An arginine on one of the target's helices anchors the site studied here, with a tryptophan, several leucines and a proline-rich loop around it. The target is a GTPase-associated protein 1 N-terminal domain-containing protein from Planctomycetota, possibly a single domain of it, and the binder is a 63-residue minibinder. All structures and outcomes described here are computed, and none has been measured.

Target sequence: MQVEQISYGSLKRRRMKGYQIIGKSPGVDATASSEFCKWAPSHNSLEVDSDGVAQDAWGLSFFPLSDYFYAVARSVHGGPEYSGRGGLAVVTTALVMSRKQLVAYEFHAVDAARTALALGNLILQIDRDETLPTVTLTRRPLSLQPPTSDFTDSKPPRLPGHAVNWIARETVSLLRDNRKIMIVGKCDPLPILTLMLDQLTPTERSETSFACGLKPSSRRDFRVQITQDPMTPKLQKELDRSGIAPIDVARVLVETK

Starting binder: MEEVIIDLRRLKGKNESVKIKALKYKKILESQFGIKAKIIKVDDDEVEKILEGSEIKVIIKEI

Predicted complex (target, then binder):
Amino acid sequence: MQVEQISYGSLKRRRMKGYQIIGKSPGVDATASSEFCKWAPSHNSLEVDSDGVAQDAWGLSFFPLSDYFYAVARSVHGGPEYSGRGGLAVVTTALVMSRKQLVAYEFHAVDAARTALALGNLILQIDRDETLPTVTLTRRPLSLQPPTSDFTDSKPPRLPGHAVNWIARETVSLLRDNRKIMIVGKCDPLPILTLMLDQLTPTERSETSFACGLKPSSRRDFRVQITQDPMTPKLQKELDRSGIAPIDVARVLVETK
Amino acid sequence: MEEVIIDLRRLKGKNESVKIKALKYKKILESQFGIKAKIIKVDDDEVEKILEGSEIKVIIKEI
């Protein structure tokens, strides 16, 4: 099936500075474009693992663009910022999927991202092409094999299976209680998001915006956020004030032993 | 269940930048998204005889 796409980042144009859509496929209308810009990450918005390198940082997000369109977005560091402020540019490549296309994927945005990546999508960085082709996805998600474990991988640490299960169940329970959740602490986010989505109905998934690998945001209304930062009294107070339910990974590891 | 195969056997000539791209792609699939990916290439002595294509080919194989 043919899926629309967006590329978003900082442009190197004389009269246009800052973060904007740098390319899109023809089926992305003005409403979807405008909404995408409200959700997409900007300068310095990717979390860098304390044990990793900035160029390996990545984020995944899922958010609505309208009643009919949704974004499945992958964000990475590109080249140096044009503004001369230092650091690396953040580039976002996103699938723009209709509600009907996501029904075919049961609204499982992680499966959509995995299928797209397996087919060679969501990794293309386009600096100068304002018109992008549509993306070809399979009619249903691919059933992909997990890799053989390699303990020397540089990704965030894998949590024990029981901790991942506990965090996912607690997140689902809080979502059903109409809460927003922030999962706080070093972890590999994808197993948590996968198990969370597996336990939700497709209707619940369609209402569950999420982000991982991005710095926490109060402006972007994600229902689930995963941050690698440690829990602090300041963060706890901010979450309490905002009505966001915390899940402290370090505490879960102690209490689920 | 499907396996992702990054097929370098069809590369036209020897292109080190394509090999580096294939390794980076495999790392993204495996390390970030938990997708097993296998790179297939031939031994050095057979490379030019088999590499009739010029690009990375991705094959989805059912197991």

Changes and positions always refer to the binder, while residue names such as R114 refer to the target unless marked otherwise. At the start, the end of the binder's helix and the following loop lie against W58, R74, R114 and L117, and its first strand runs beside L142 to Q145. Each mutant is built on the working design, the best so far, and compared with it.

The first mutant changes E to L at position 3, I to L at 28, Q to H at 32 and I to F at 35. The glutamate grazes Q145, the isoleucine at 28 touches R74, the glutamine lies on W58 and hydrogen-bonds to R74, and the isoleucine at 35 contacts R114 and L144. Predicted affinity falls sharply. The model cannot place this mutant reliably, and no single change can be blamed.

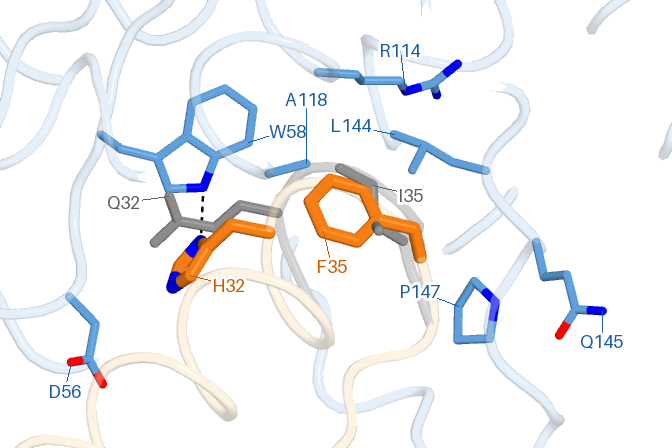
I to F at 35 and Q to H at 32 near W58, R114 and L144, with old side chains in gray, new ones in orange and target residues in blue. The close-ups each come from a single predicted structure, whose polar contacts are dashed; the discussion ignores those that don't recur across predictions.

Next, G changes to I at position 34, a loop residue whose backbone hydrogen-bonds to R114. The change is predicted to improve binding, and this becomes the working design. The isoleucine keeps the bond and adds contacts with P146, P147, L190 and P191, probably covering a nonpolar patch that glycine leaves bare.

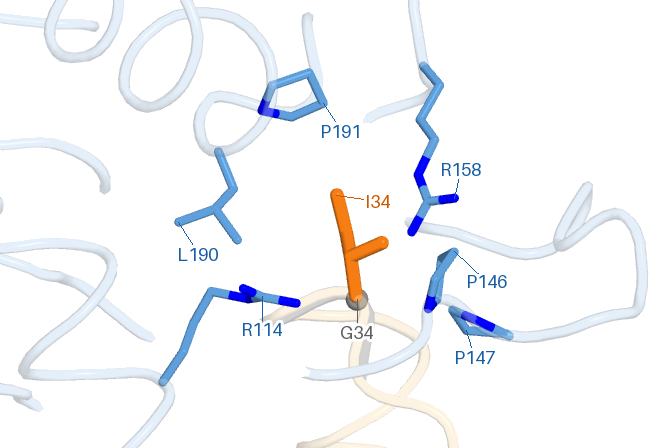
G to I at 34 among R114, P146, P147, L190 and P191.

The third mutant changes V to I at position 4, L to S at 8 and Y to F at 25. The valine touches A118, the leucine has no lasting target contact, and the tyrosine, on the helix, touches I123 and hydrogen-bonds to the backbone of L117 and G120. The set is expected to enhance affinity and is carried forward. The binder shifts: position 4 meets L119, the phenylalanine rests on L117 and I123, and positions 6 and 56 reach G120 and L142, while the first residues lose contacts with S143 and Q145. Nonpolar packing may outweigh the lost hydrogen bonds, though no change is isolated.

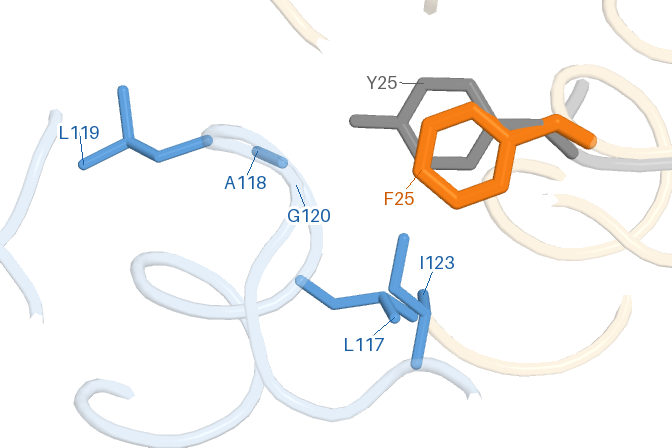
Y to F at 25 beside L117, G120 and I123.

E to Q at position 30, I to V at 34 and G to N at 53 follow. The glutamate lies against P147, the isoleucine covers the patch around L190, and the glycine just brushes S143. The mutant is far less likely to bind, by the model, and has no dependable pose. Valine may cover the patch less well, but the other changes could equally be responsible.

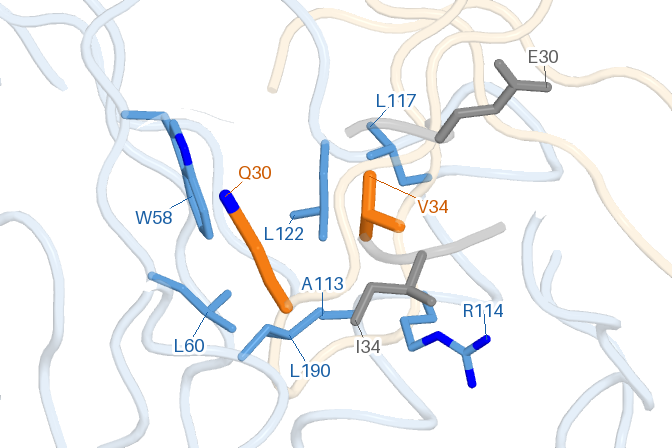
I to V at 34 and E to Q at 30, overlaid on the earlier pose near R114, L117 and L190.

The fifth mutant changes K to F at position 12, S to E at 31, Q to D at 32 and V to I at 58. The lysine hydrogen-bonds to the backbone of Q55, the serine touches D153, the glutamine contacts W58 and R74, and the valine skims A118. The combination is predicted to be very damaging, and its placement is uncertain. Phenylalanine has no side-chain hydrogen-bond donor, and the new glutamate could repel D153.

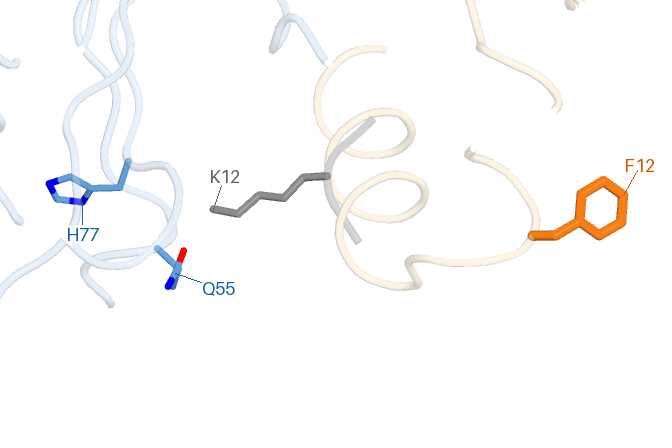
K to F at 12, overlaid on the earlier pose near Q55 and H77.

Another mutant changes F to Y at position 25, F to P at 33, I to G at 34 and K to M at 49. Position 25 touches L117 and I123, position 34 covers its patch, and the lysine stays clear of the target. The phenylalanine at 33 fills a pocket lined by W58, L60, R74, A113, R114, L117 and L190. Predicted affinity falls. In a shifted pose, the tyrosine regains backbone hydrogen bonds, but the proline turns to P147 and F151 and the glycine makes only glancing contacts. Vacating both the pocket and the patch is the likely cost.

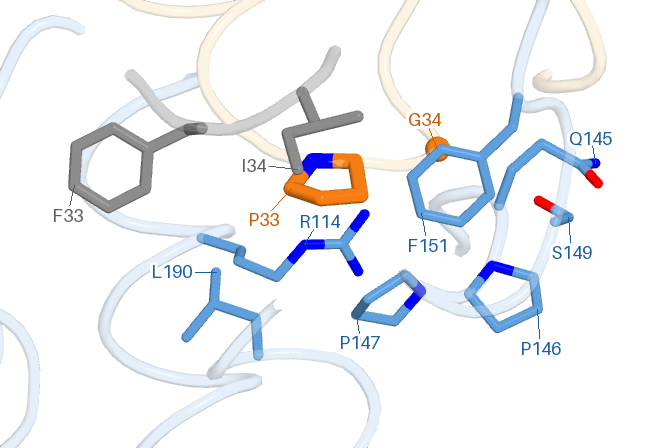
F to P at 33 and I to G at 34 near R114, P147 and F151, with the old binder overlaid on the new pose.

The seventh mutant changes I to L at position 35, K to Y at 36, E to K at 52 and G to V at 53. The isoleucine sits against R114 and L144. The lysine pairs its backbone with that of Q145 and lies along P147 and T148, while positions 52 and 53 only graze the same target loop. The set is expected to reduce affinity greatly. No clear pose emerges, so the contacts offer no explanation.

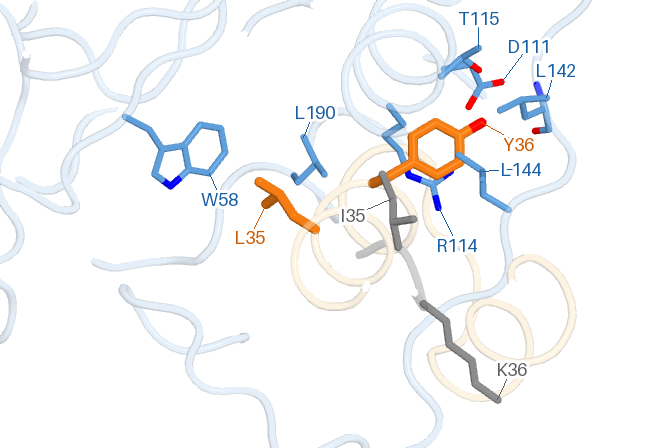
K to Y at 36 and I to L at 35, overlaid on the earlier pose near R114, L142 and L144.

L to E at position 23 alters a helix residue with no persistent target contact. It is predicted to impair binding severely, leaving the binder without a settled position. The contacts do not account for this.

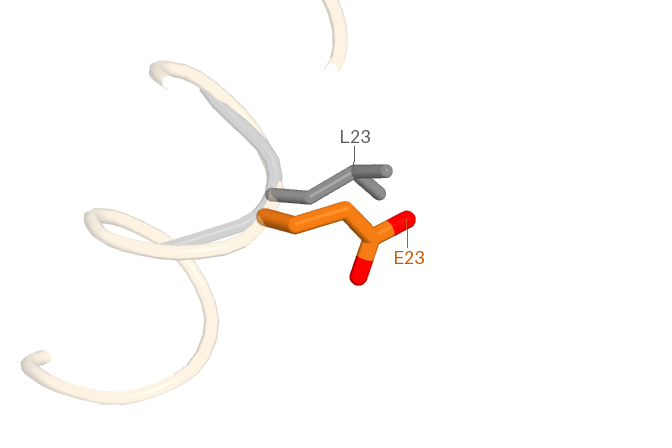
L to E at 23, with no target residue close enough to draw.

K to E at position 36 reverses the charge of the residue lying along Q145, P147 and T148. Predicted affinity drops steeply, and the pose becomes unreliable. Glutamate could form the same backbone bond, so the lysine side chain itself seems to matter, perhaps through both its shape and its charge.

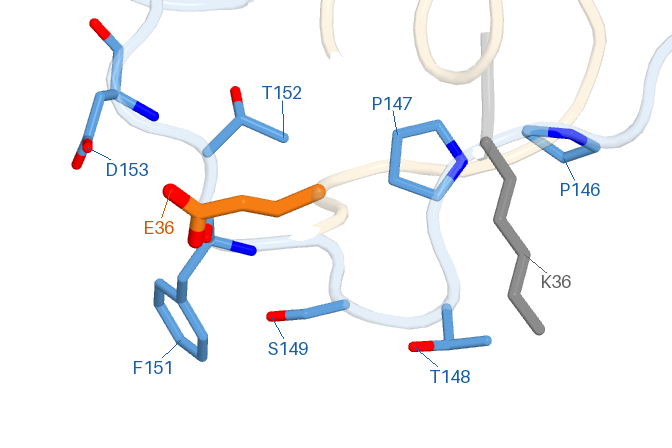
K to E at 36, overlaid on the earlier pose near P147, T148 and D153.

The tenth mutant changes R to M at position 10, K to N at 27, F to W at 33 and S to L at 54. The arginine hydrogen-bonds to the backbone of G120 and touches I123 and I126, the lysine meets D153, the phenylalanine occupies the pocket, and the serine touches L142. By the model, it is much less likely to bind, and no trustworthy pose is found. Tryptophan may overfill the pocket, or the loss of the arginine's bond may be the problem.

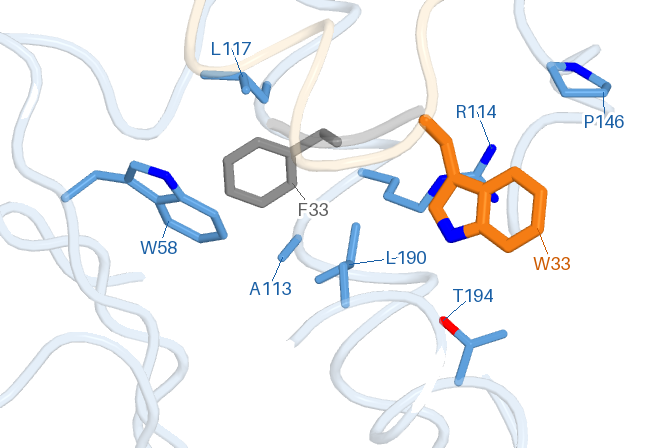
F to W at 33, overlaid on the earlier pose among W58, R114, L117 and L190.

I to W at position 35 enlarges the residue between R114 and L144. This is predicted to be strongly damaging. The tryptophan keeps L144 but trades R114 for A118, and position 34 loses P191, suggesting that the ring is too bulky for the loop to seat as before.

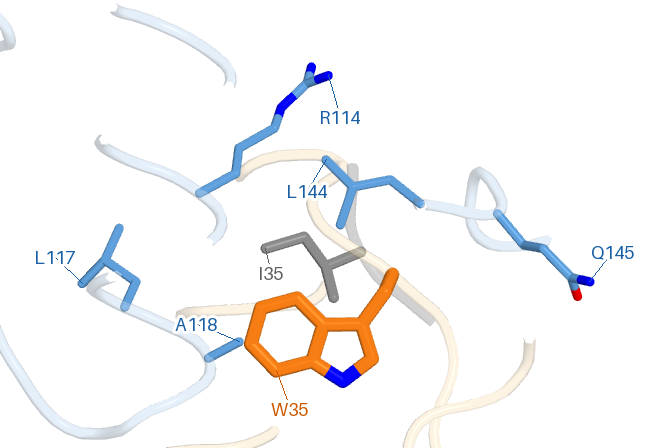
I to W at 35 beside R114, A118 and L144.

The twelfth mutant changes I to F at position 6, L to H at 29, K to R at 36 and E to Q at 52. These residues touch G120, L117, the stretch from Q145 to T148, and, faintly, S143 to Q145, respectively. A large fall in affinity is predicted, with no secure placement. Keeping a positive charge at 36 does not suffice here, although a polar histidine against L117 is also a plausible cause.

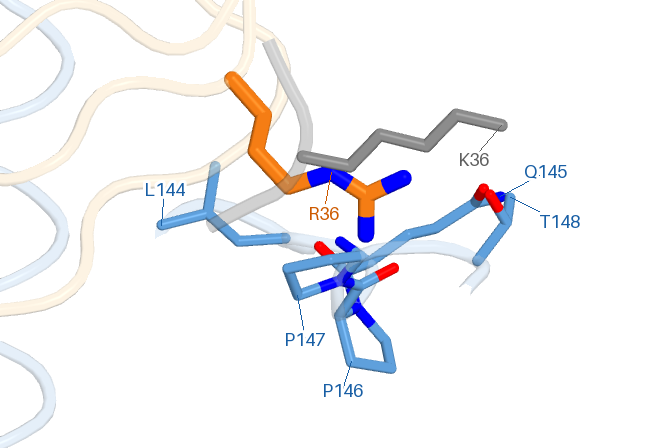
K to R at 36, overlaid on the earlier pose beside Q145, P147 and T148.

I to V at position 35 removes one carbon from the side chain touching R114 and L144. The change is expected to reduce affinity substantially. Valine retains only L144, position 34 moves onto R114 and L117, and the phenylalanine at 33 loses W58, L60 and R74. With the tryptophan result, this suggests that a close fit at 35 holds the neighboring residues in place.

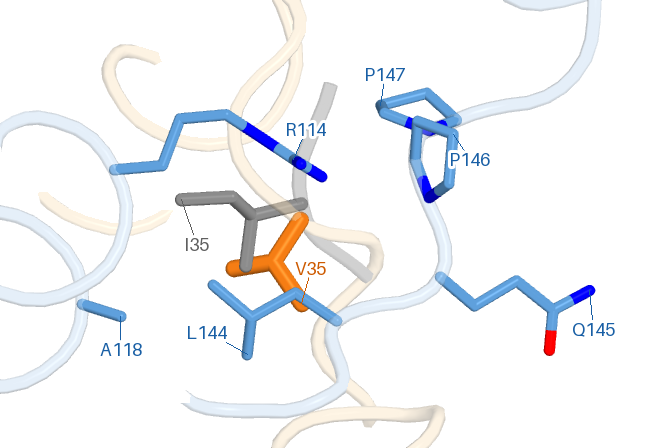
I to V at 35 beside R114 and L144.

The next mutant changes R to W at position 9, K to W at 36, L to G at 51 and E to R at 52. The arginine touches I126, the lysine follows the loop at Q145, the leucine contacts A118 and L144, and the glutamate is marginal to the interface. The set is predicted to impair binding heavily and yields no convincing pose. Losing the leucine's packing or the lysine could each contribute.

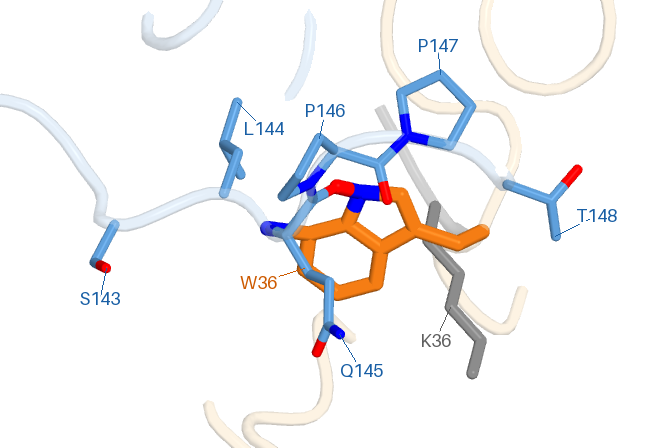
K to W at 36 beside L144, Q145 and P147.

Q to D at position 32, now on its own, replaces the helix residue that lies on W58 and hydrogen-bonds to R74. Predicted affinity falls a long way, and the model cannot settle on a pose. Although an acid might seem to suit R74, aspartate is probably too short to reproduce both contacts.

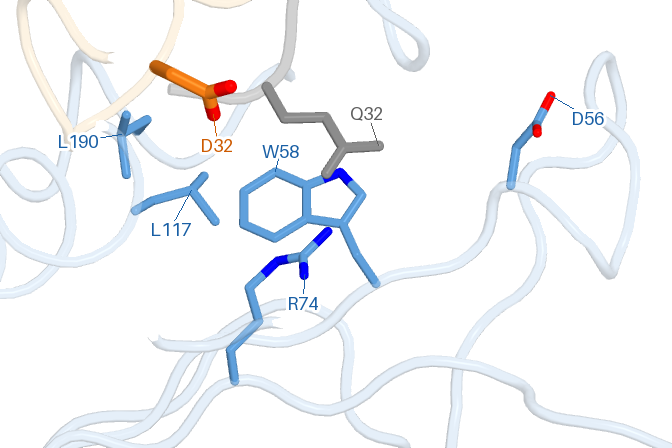
Q to D at 32, overlaid on the earlier pose near D56, W58 and R74.

The sixteenth mutant changes L to E at position 23, F to M at 33, V to E at 42 and K to M at 49. Only the phenylalanine, in its pocket, has lasting target contacts. The combination is predicted to be advantageous and becomes the working design. Methionine keeps W58, A113, R114, L117 and the backbone bond to R114 but gives up L60, R74 and L190, while the backbone at position 11 gains a hydrogen bond to Q125. A flexible side chain may settle more easily here, but the credit cannot be assigned. Why the glutamate at 23 is now accommodated is unexplained.

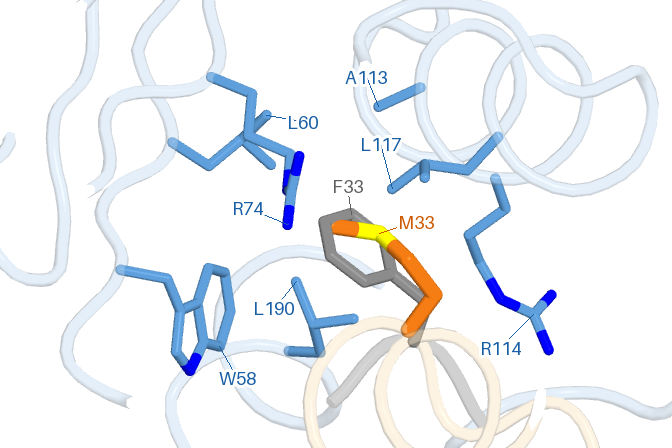
F to M at 33 among W58, A113, R114 and L117.

A further mutant changes I to V at position 4, K to R at 14, L to M at 29 and I to L at 34. Position 4 touches L119 and L142, the lysine grazes Q125 and D127, the leucine lies on L117, and position 34 contacts P147, L190 and P191. This mutant is less likely to bind, by the model. Position 29 keeps L117, but the valine loses L142, the arginine stays off the target, and the new leucine loses P147. Positions 25 and 33 also lose G120 and A113, so thinner packing overall is the likely reason.

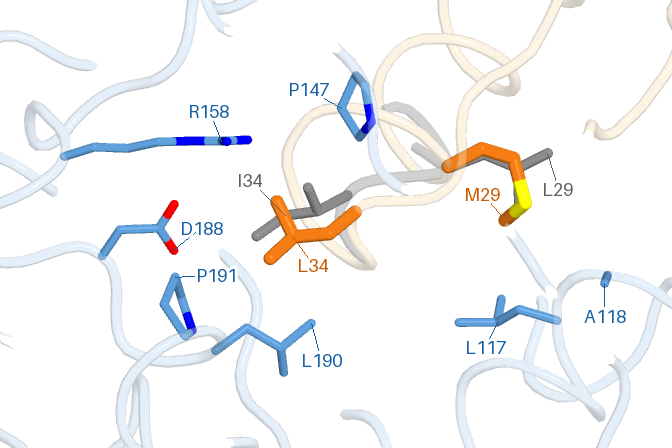
I to L at 34 and L to M at 29 near L117, P147, L190 and P191.

The best design overall is the sixteenth mutant, which also carries the changes of the second and third. It has a confidently modelled interface and is predicted to bind far better than the start.

Final binder: MEEIIIDSRRLKGKNESVKIKAEKFKKILESQMIIKAKIIKEDDDEVEMILEGSEIKVIIKEI

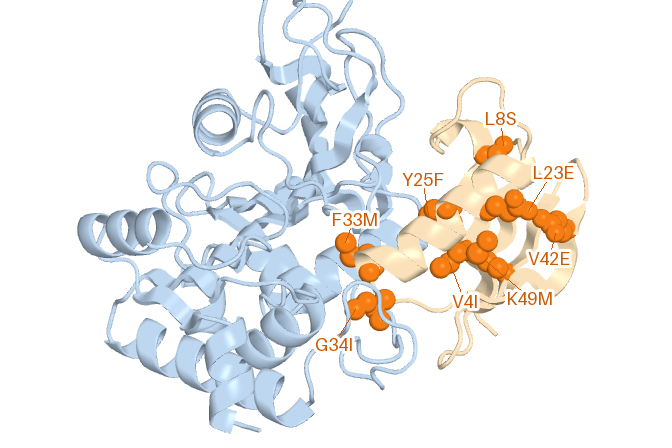
The final complex, with the target in pale blue, the binder in pale orange and side chains that differ from the start as orange spheres.

The predictions favor an interface centered on binder positions 32 to 35, with the backbone at 33 and 34 hydrogen-bonded to R114. They favor glutamine at 32 for W58 and R74, methionine or phenylalanine in the pocket at 33, isoleucine at 34 over P147, L190 and P191, and isoleucine at 35 between R114 and L144. Around this core, the preferred design uses phenylalanine at 25 and leucine at 29 against L117, isoleucines at 4, 6 and 56 along L119, G120 and L142, and arginine at 10 to bond with G120 and N121. Lysine is best kept at 36, since every mutant replacing it fares much worse in the model. The clearest things to avoid are aspartate at 32, glycine at 34, valine or tryptophan at 35, and glutamate at 36.